Side-chain swaps in a minibinder against NusB

The target was NusB, a bacterial transcription antitermination protein. Its site was a mostly helical surface with adjoining loops, where alanine, leucine and tyrosine side chains lay among polar and charged ones.

Target sequence: MSSRRWPVRAAPRATRATRRPTRRSRRPTSWPSSPVQRPETKARARALQLLYAWDLSGRPSIETVVARMALAYGPPLLRSADAFDRGADLAAKAIAGLPEFDRRVADAAEHWRLERVGVVERNILRLALAELAEGETPPRVVIDEAVKLAHWFAGAKAPAFVNGVLDAVARESGAL

Starting binder, 63 residues: MAKKKLIEMLESQDDVTDDQKKKAKKSINEMPDKLVKKIYKILKADLPKRKGLFHLDVPGIFN

A model of the two together, with the target as the first chain:
Amino acid sequence: MSSRRWPVRAAPRATRATRRPTRRSRRPTSWPSSPVQRPETKARARALQLLYAWDLSGRPSIETVVARMALAYGPPLLRSADAFDRGADLAAKAIAGLPEFDRRVADAAEHWRLERVGVVERNILRLALAELAEGETPPRVVIDEAVKLAHWFAGAKAPAFVNGVLDAVARESGAL
Amino acid sequence: MAKKKLIEMLESQDDVTDDQKKKAKKSINEMPDKLVKKIYKILKADLPKRKGLFHLDVPGIFN
């Protein structure tokens, strides 16, 4: 009986230098920066950051979260204003479907220790479910992007957890 | 004036500390007027009943 539910895979080779005879301690200059720099990938990262702040601050409107974060963090935050506008749209969709998305996560993840799931992980799942429900992005792309967010923003076990829950959700309905 | 109005709104908030006001004023003065007007409109429409937003550390926010 294999217990591959939580394989810790350090995003295979994502953190390794390639083509150069340098130490493994140095990340490839293109991989960690490039995924965050794509417009749609950056918008997802901003949506996650907005949902994180929203969740921890009493769930005000997303527009209020954006405005207050701009006051707290200043103009450097706003250099990617397009990504924040698109991220706010994505976050708003996740919030609009929140009760249904949280229920589907709970149903699909009944074998997982949900009480130990952090704010980052649960909001990754909400965002992904919103994208699956929209139906405009292929489900496998939605899942792969959510796993990337887990690698970048959450702990070592989060990518496998996110992948497992979203795979279960996608199989059960095909698209939420 | 959009900056002045937003600063006045900020200073009228009872639940915002003096340090938070100081940092927000610096941010407002560094922003383009177009953005300040957008922020003012949003916050005026959603006058504050929520606390703690200014203290959050958001992972990766500057990348």
């Amino acid at each position: 009986m294999s217990s591959r539910r939580w394989p810790v895979r350090a995003a295979p080779r994502a953190t390794r230098a390639t083509r150069r005879p340098t130490r493994r301690s140095r990340r490839p200059t293109s991989w960690p920066s490039s995924p965050v720099q794509r417009p749609e990938t950056k918008a997802r990262a901003r949506a996650l950051q907005l949902l994180y702040a929203w969740d921890l601050s009493g769930r005000p409107s997303i527009e209020t979260v954006v405005a207050r974060m701009a006051l707290a963090y200043g103009p450097p935050l706003l250099r990617s204003a397009d990504a924040f506008d698109r991220g706010a749209d994505l976050a708003a969709k996740a919030i609009a479907g929140l009760p249904e998305f949280d229920r589907r996560v709970a149903d699909a993840a009944e074998h997982w220790r949900l009480e130990r799931v952090g704010v980052v992980e649960r909001n990754i799942l909400r965002l992904a479910l919103a994208e699956l429900a929209e139906g405009e992005t292929p489900p496998r792309v939605v899942i792969d992007e959510a796993v990337k967010l887990a690698h970048w923003f959450a702990g070592a076990k989060a990518p496998a957890f996110v992948n497992g829950v979203l795979d279960a959700v996608a199989r059960e309905s095909g698209a939420l | 004036m959009a900056k002045k109005k937003l600063i006045e709104m900020l200073e009228s908030q009872d639940d915002v500390t003096d340090d938070q006001k100081k940092k927000a004023k610096k941010s407002i003065n560094e922003m383009p007027d177009k953005l300040v007007k957008k922020i003012y409109k949003i916050l005026k429409a959603d006058l504050p009943k929520r606390k703690g937003l200014f203290h959050l550390d958001v992972p990766g926010i500057f990348n």

All structures and effects on binding described here were computed, and none was measured at the bench. In the starting model, the binder's second and third helices lay against the target between S61 and L78, while its C-terminal loop reached target Q49, Y52 and Y73. Each mutant was made from the template, meaning the best design up to that point, and was compared with it.

The entry for K23R listed its predicted effect on binding as null. Lysine at this position in the binder's second helix only grazed target L71, and arginine did the same. Exchanging one long, positive side chain for another apparently mattered little at the margin of the interface, and the template kept K23.

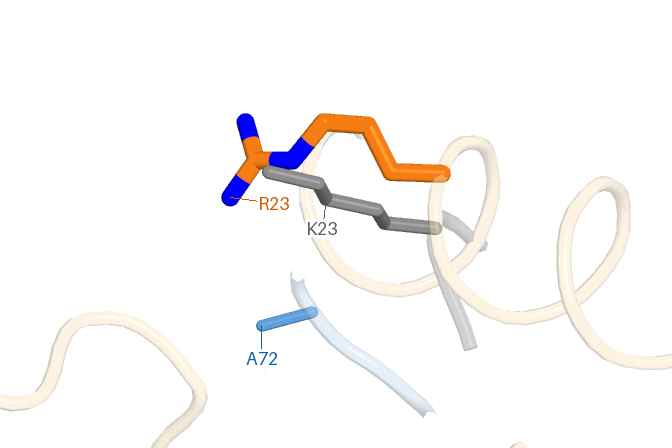
K23R near target A72, with the old side chain in gray, the new one in orange and the target in blue. Dashes in these pictures mark polar contacts in a single prediction; the text follows the consensus of the predictions, so the two can differ.

The predicted outcome of H55F was a gain in binding. The histidine, in the binder's C-terminal loop, had no stable partner, whereas phenylalanine settled against target L71 and A72. A nonpolar ring probably suited these aliphatic side chains better than the polar imidazole had. Binder L56 also picked up target S57 and V65, although binder M31 left target L78 and binder P59 left target Y52. This mutant became the template.

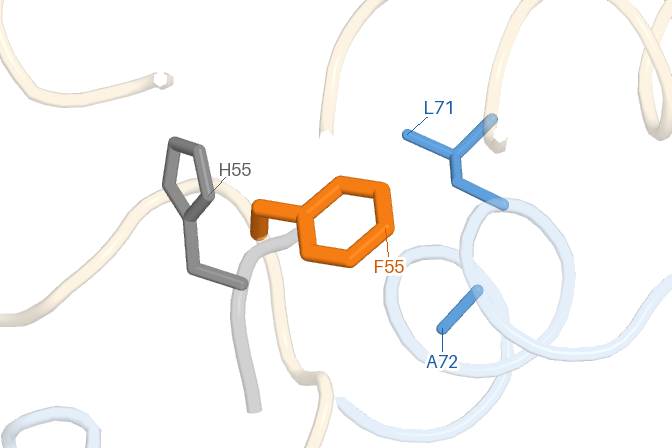
H55F beside target L71 and A72.

L6Y with I61L, compared with the template, was predicted to reduce affinity sharply. Binder L6, in the first helix, had brushed target L71, and binder I61, in the loop, had rested on target Q49, Y52 and F153. The mutant could not be placed reliably on the target. A bulky tyrosine may have disturbed the binder's own helical packing, but the pair did not separate the two effects. Neither swap was kept.

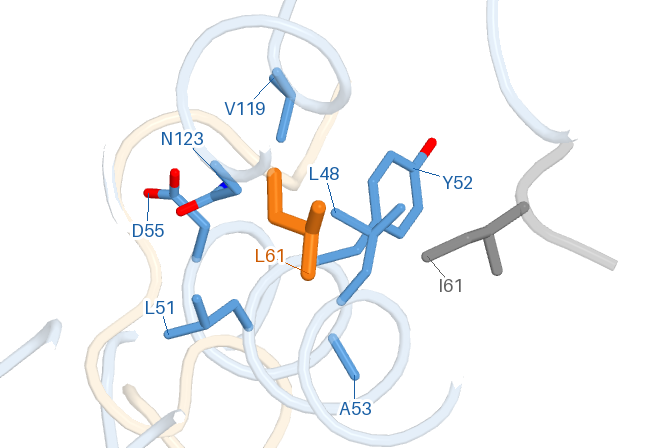
I61L laid onto the template's pose, with target residues including L48, L51, Y52 and A53.

Under L35A and D46M, modelled binding was far worse, and the pair was dropped. Both positions lay in the binder's third helix, where L35 had touched target L78, and D46 had met target T64 and formed a salt bridge with target R68. No trustworthy complex emerged. Shortening the leucine and removing the negative charge could each have loosened this helix from the site.

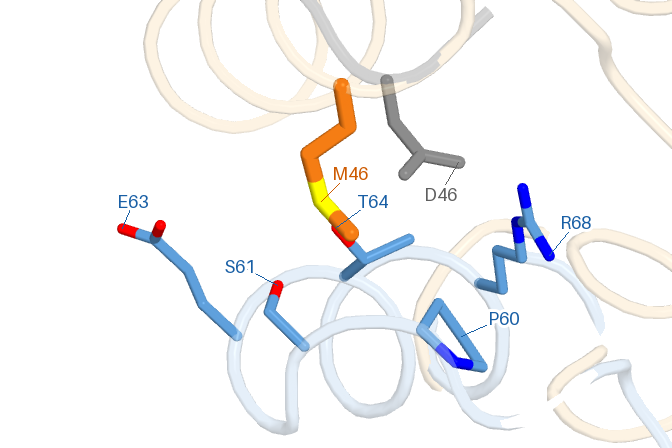
D46M superimposed on the template's pose, near target E63, T64 and R68.

For L10I, the computed effect on binding was favorable. Leucine in the binder's first helix had made no lasting contact, but isoleucine reached target L71. Binder I39 also gained target L71, and binder P59 formed a backbone hydrogen bond to target Q49, while some packing by binder A24, L35 and I42 was lost. Moving the side-chain branch nearer the backbone may have improved the nonpolar fit around the target leucine. The swap joined H55F in the template.

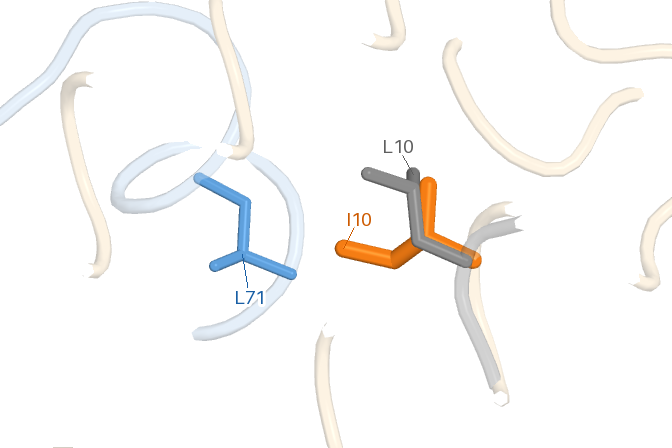
L10I beside target L71, with the earlier binder laid onto the new pose.

The outcome of I42N was a large predicted loss of binding. Isoleucine in the binder's third helix had lain against target E63 and T64, and with asparagine the binder had no dependable placement. Although both target residues are polar, their side chains include carbon surface that an isoleucine can cover. Asparagine probably did this poorly, and it is also less suited to a helix. I42 stayed.

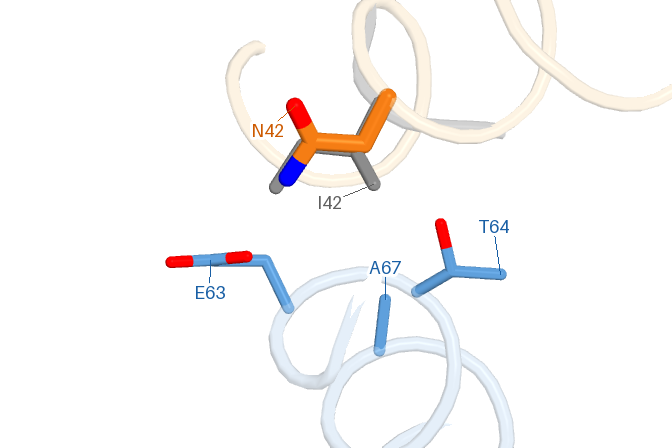
I42N overlaid on the template's pose, with target E63, T64 and A67.

A24L with L53M was expected to bind much more weakly than the template. In the binder's second helix, residue 24 went from grazing target L71 to packing against it, and loop residue 53 moved from the edge of target R68 onto target L56 and S57. Other contacts formed too, but binder I10 and S27 both lost their packing on target L71. The larger residue 24 may have displaced them, though neither swap was tested alone. Both were discarded.

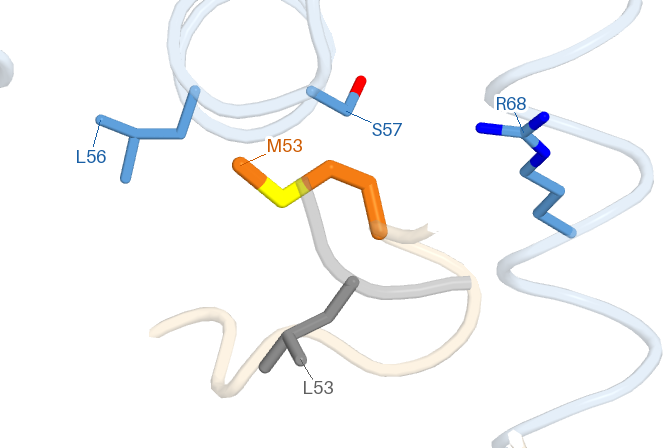
L53M with target L56, S57 and R68.

Under E30M and I39R, computed binding was much worse. Binder E30, in the second helix, had hardly reached target P75, whereas binder I39, in the third, had covered target A67 and L71. The mutant's position on the target was uncertain. Forcing a long, charged arginine onto that nonpolar patch seemed the likelier cause, though the methionine could not be excluded. Neither swap was retained.

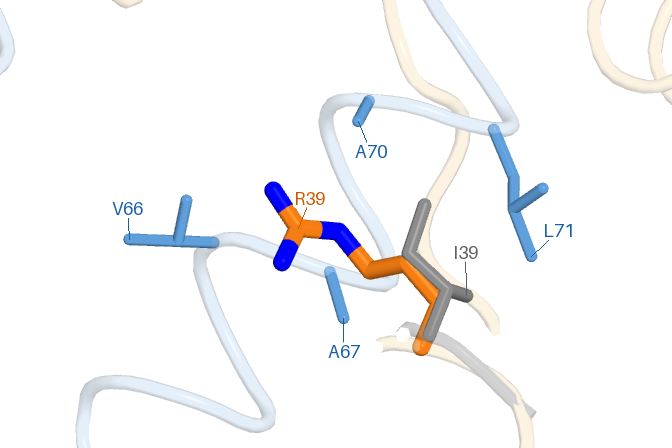
I39R laid onto the template's pose, near target V66, A67, A70 and L71.

The entry for A24L with F54D listed the predicted effect on binding as strongly unfavorable. Binder A24 had only skimmed target L71, as binder loop residue F54 had skimmed target R68, and the mutant gave no credible bound arrangement. Crowding by the leucine and removal of the aromatic ring were both possible causes. The template was unchanged.

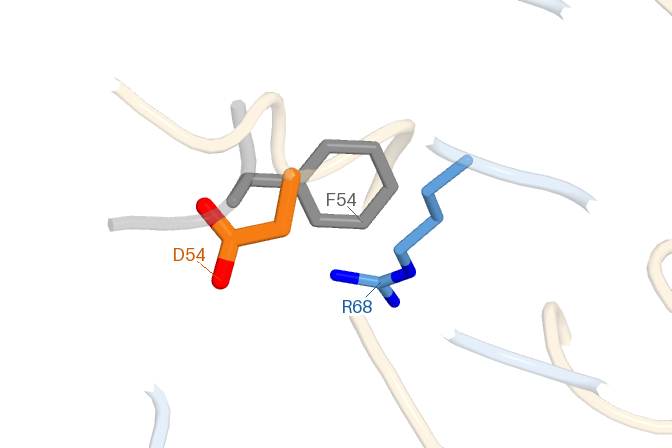
F54D near target R68.

The modelled outcome of S27E was a large loss of binding. Serine in the binder's second helix had rested against target L71 and hydrogen-bonded to its backbone. Glutamate did neither and touched target G74 instead. It is longer and, when charged, cannot donate a side-chain hydrogen bond, so it probably could not replace a small hydroxyl close to the target backbone. S27 remained.

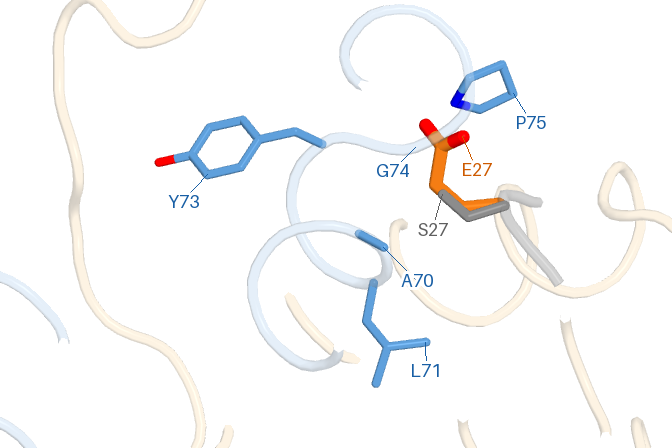
S27E with target A70, L71, Y73, G74 and P75.

I61Y, compared with the template, was predicted to preserve affinity. Isoleucine in the binder's loop had contacted target Q49, M69, Y73 and F84, whereas tyrosine only brushed target R46 and Q49. Neighboring binder F62 gained a contact with target Q49, which may have offset the lost packing. The template kept I61.

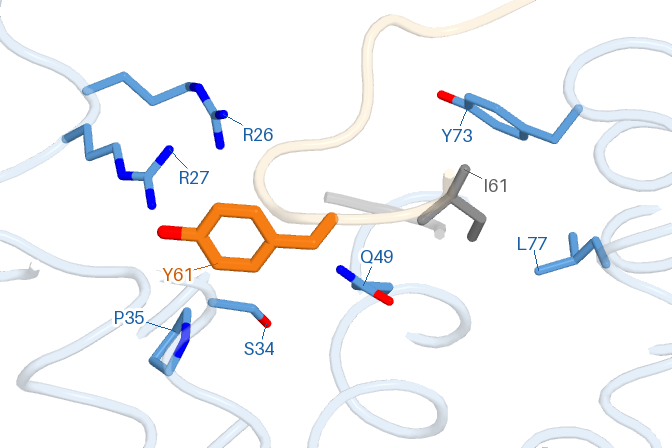
I61Y among target residues including Q49, Y73 and L77.

Under F54E, predicted binding was far worse, and the swap was rejected. Phenylalanine had only grazed target R68, and glutamate only grazed target S57 and R68, so direct contacts did not explain the drop. Elsewhere, some new contacts formed, but binder I10, R50 and V58 lost their packing against target L71, R68 and M69, respectively. The ring may have helped hold the binder's loop in shape.

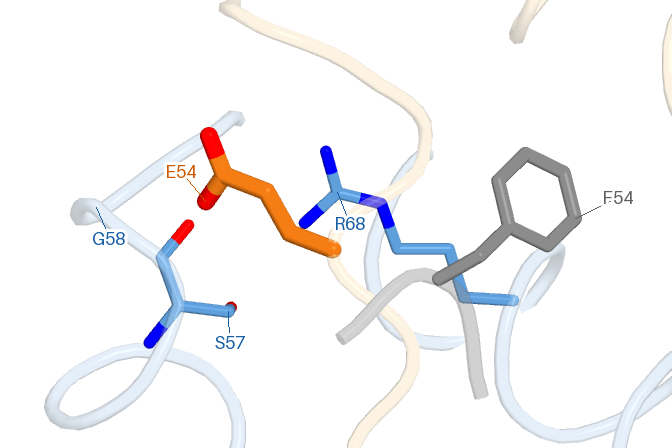
F54E near target S57, G58 and R68.

The entry for D46A listed its computed effect on binding as unfavorable. Alanine in the binder's third helix still touched target T64, but the aspartate's salt bridge to target R68 was gone. This suggested that the charge pair contributed something packing alone could not. D46 stayed.

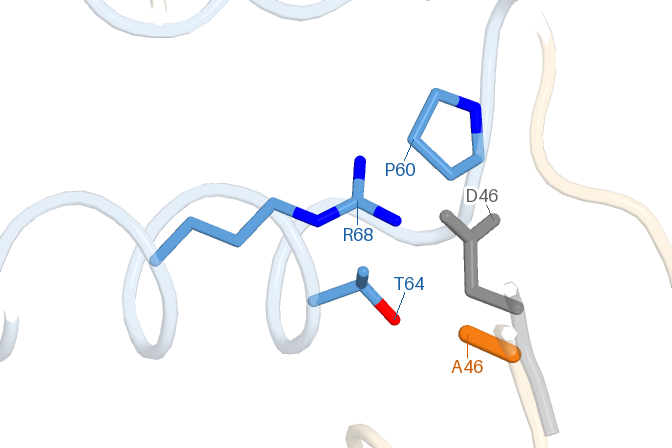
D46A with target P60, T64 and R68.

The outcome of L53P with L56V was a predicted gain in binding. In the binder's loop, L53 had merely skimmed target R68, whereas proline lay against target L56 and S57. Valine at binder position 56 kept the leucine's contacts with target A53 and L56 and added target Y52 and S57. These compact residues may have stiffened the loop and seated it closer, although their separate contributions were unknown. Both entered the template.

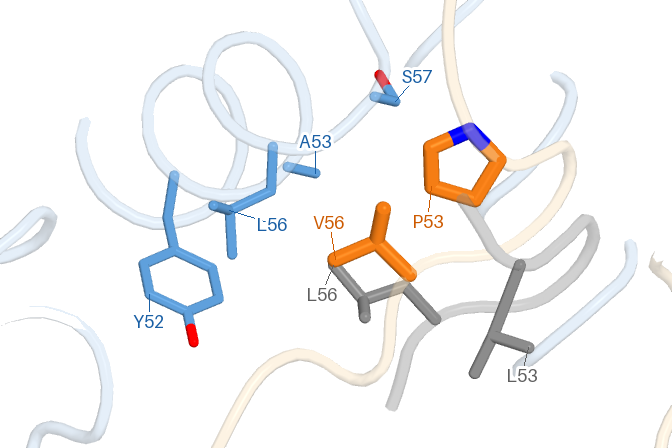
L53P and L56V beside target Y52, A53, L56 and S57.

V56I was expected to leave affinity about where the template had it. Isoleucine in the binder's loop met target Y52, A53, L56 and S57, just as valine had, while binder P53 lost its contact with target L56. The extra carbon apparently fitted without adding anything, and V56 was retained.

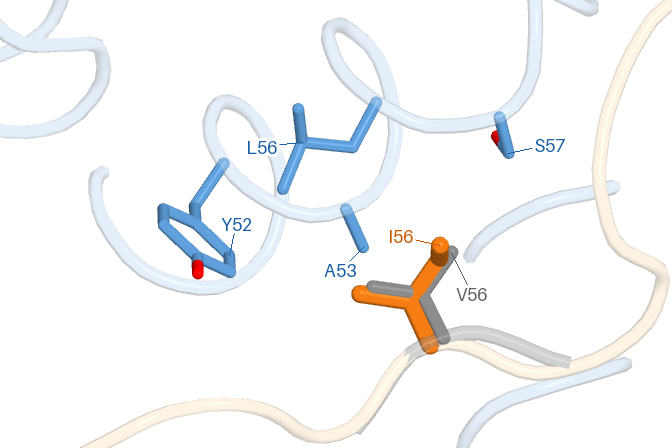
V56I with target Y52, A53, L56 and S57.

Under I61L alone, modelled binding was essentially unaffected. In this template, binder I61 lay against target Q49, and leucine also reached target R46, M69 and Y73. The wider contact brought no benefit, perhaps because the chain end was mobile, so I61 stayed. The result hinted that L6Y had caused the earlier pair's decline, although the template had since changed.

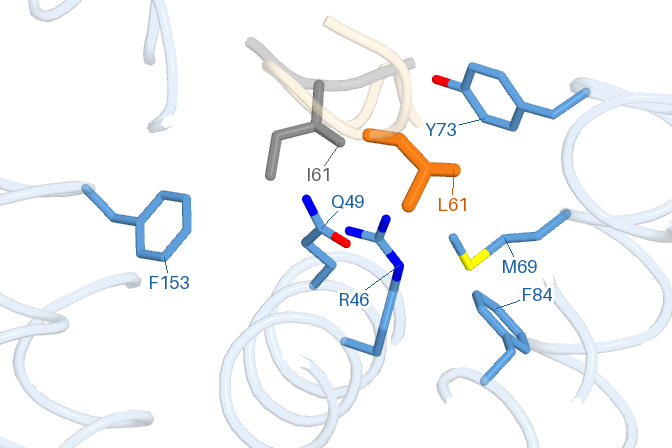
I61L among target R46, Q49, M69, Y73, F84 and F153.

For E30R, the predicted effect on binding was null. Glutamate in the binder's second helix had rested on target P75, and arginine touched target P75 and P76. Neither formed a salt bridge with the target, which may explain why reversing the charge mattered so little. The template kept E30.

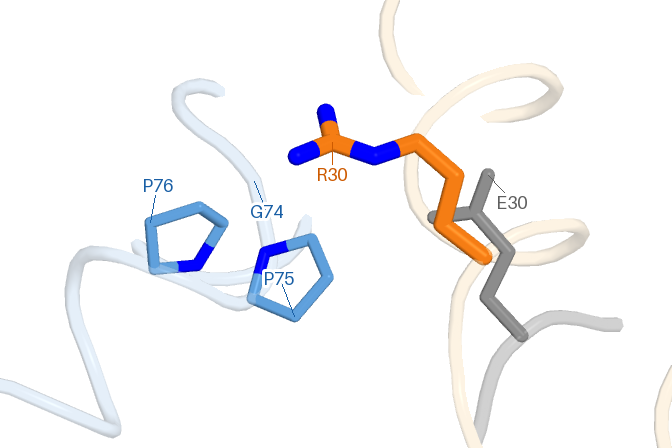
E30R near target G74, P75 and P76.

The computed outcome of I39E with D57R was a large loss of binding. Binder I39, in the third helix, had covered target A67 and L71, while binder D57, in the loop, had brushed target Y52 and Y73. No reliable complex was obtained. As with I39R, a charge facing nonpolar surface was a plausible cause, but again the accompanying swap could have contributed. Both were dropped.

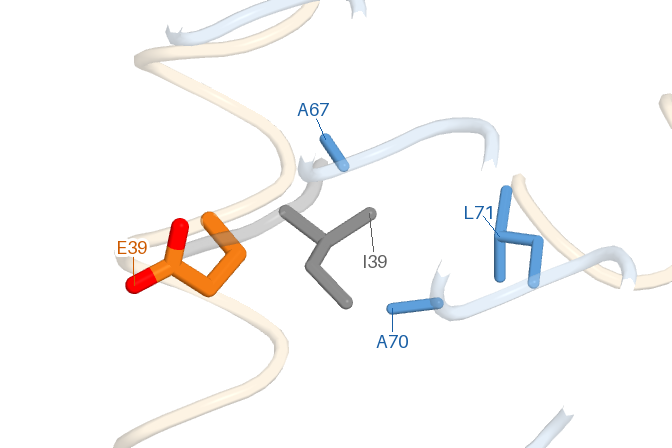
I39E overlaid on the template's pose, with target A67, A70 and L71.

The best design overall carried L10I, L53P, H55F and L56V. It was predicted to bind far better than the starting binder, and its interface was modelled with confidence.

Final binder: MAKKKLIEMIESQDDVTDDQKKKAKKSINEMPDKLVKKIYKILKADLPKRKGPFFVDVPGIFN

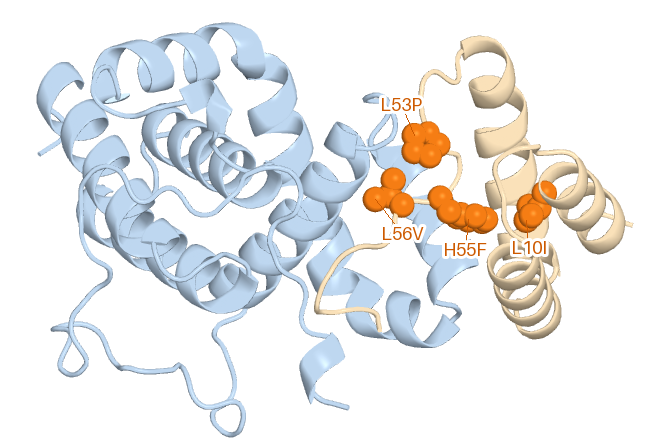
The final complex, with the target in pale blue, the binder in pale orange and the side chains that differ from the start as orange spheres.

Taken together, the predictions favored a binder that surrounded target L71 with nonpolar side chains, here I10, I28, I39 and F55, and offered its backbone a small hydrogen-bond donor, S27. Along the binder's third helix, they favored nonpolar I42 against target E63 and T64, and acidic D46 opposite target R68. In the binder's loop, they favored proline at 53 together with valine or isoleucine at 56, covering the target between Y52 and S57, and phenylalanine at 54 despite its slight direct contact.

Binder positions 23, 30 and 61 tolerated the single swaps tried, without predicted gain. The predictions argued against acidic residues at binder positions 27 and 54, asparagine at 42 and loss of the charge at 46. Less certainly, since these were seen only in pairs, they also argued against either charge at 39, a shorter side chain at 35 and added bulk at 6 or 24.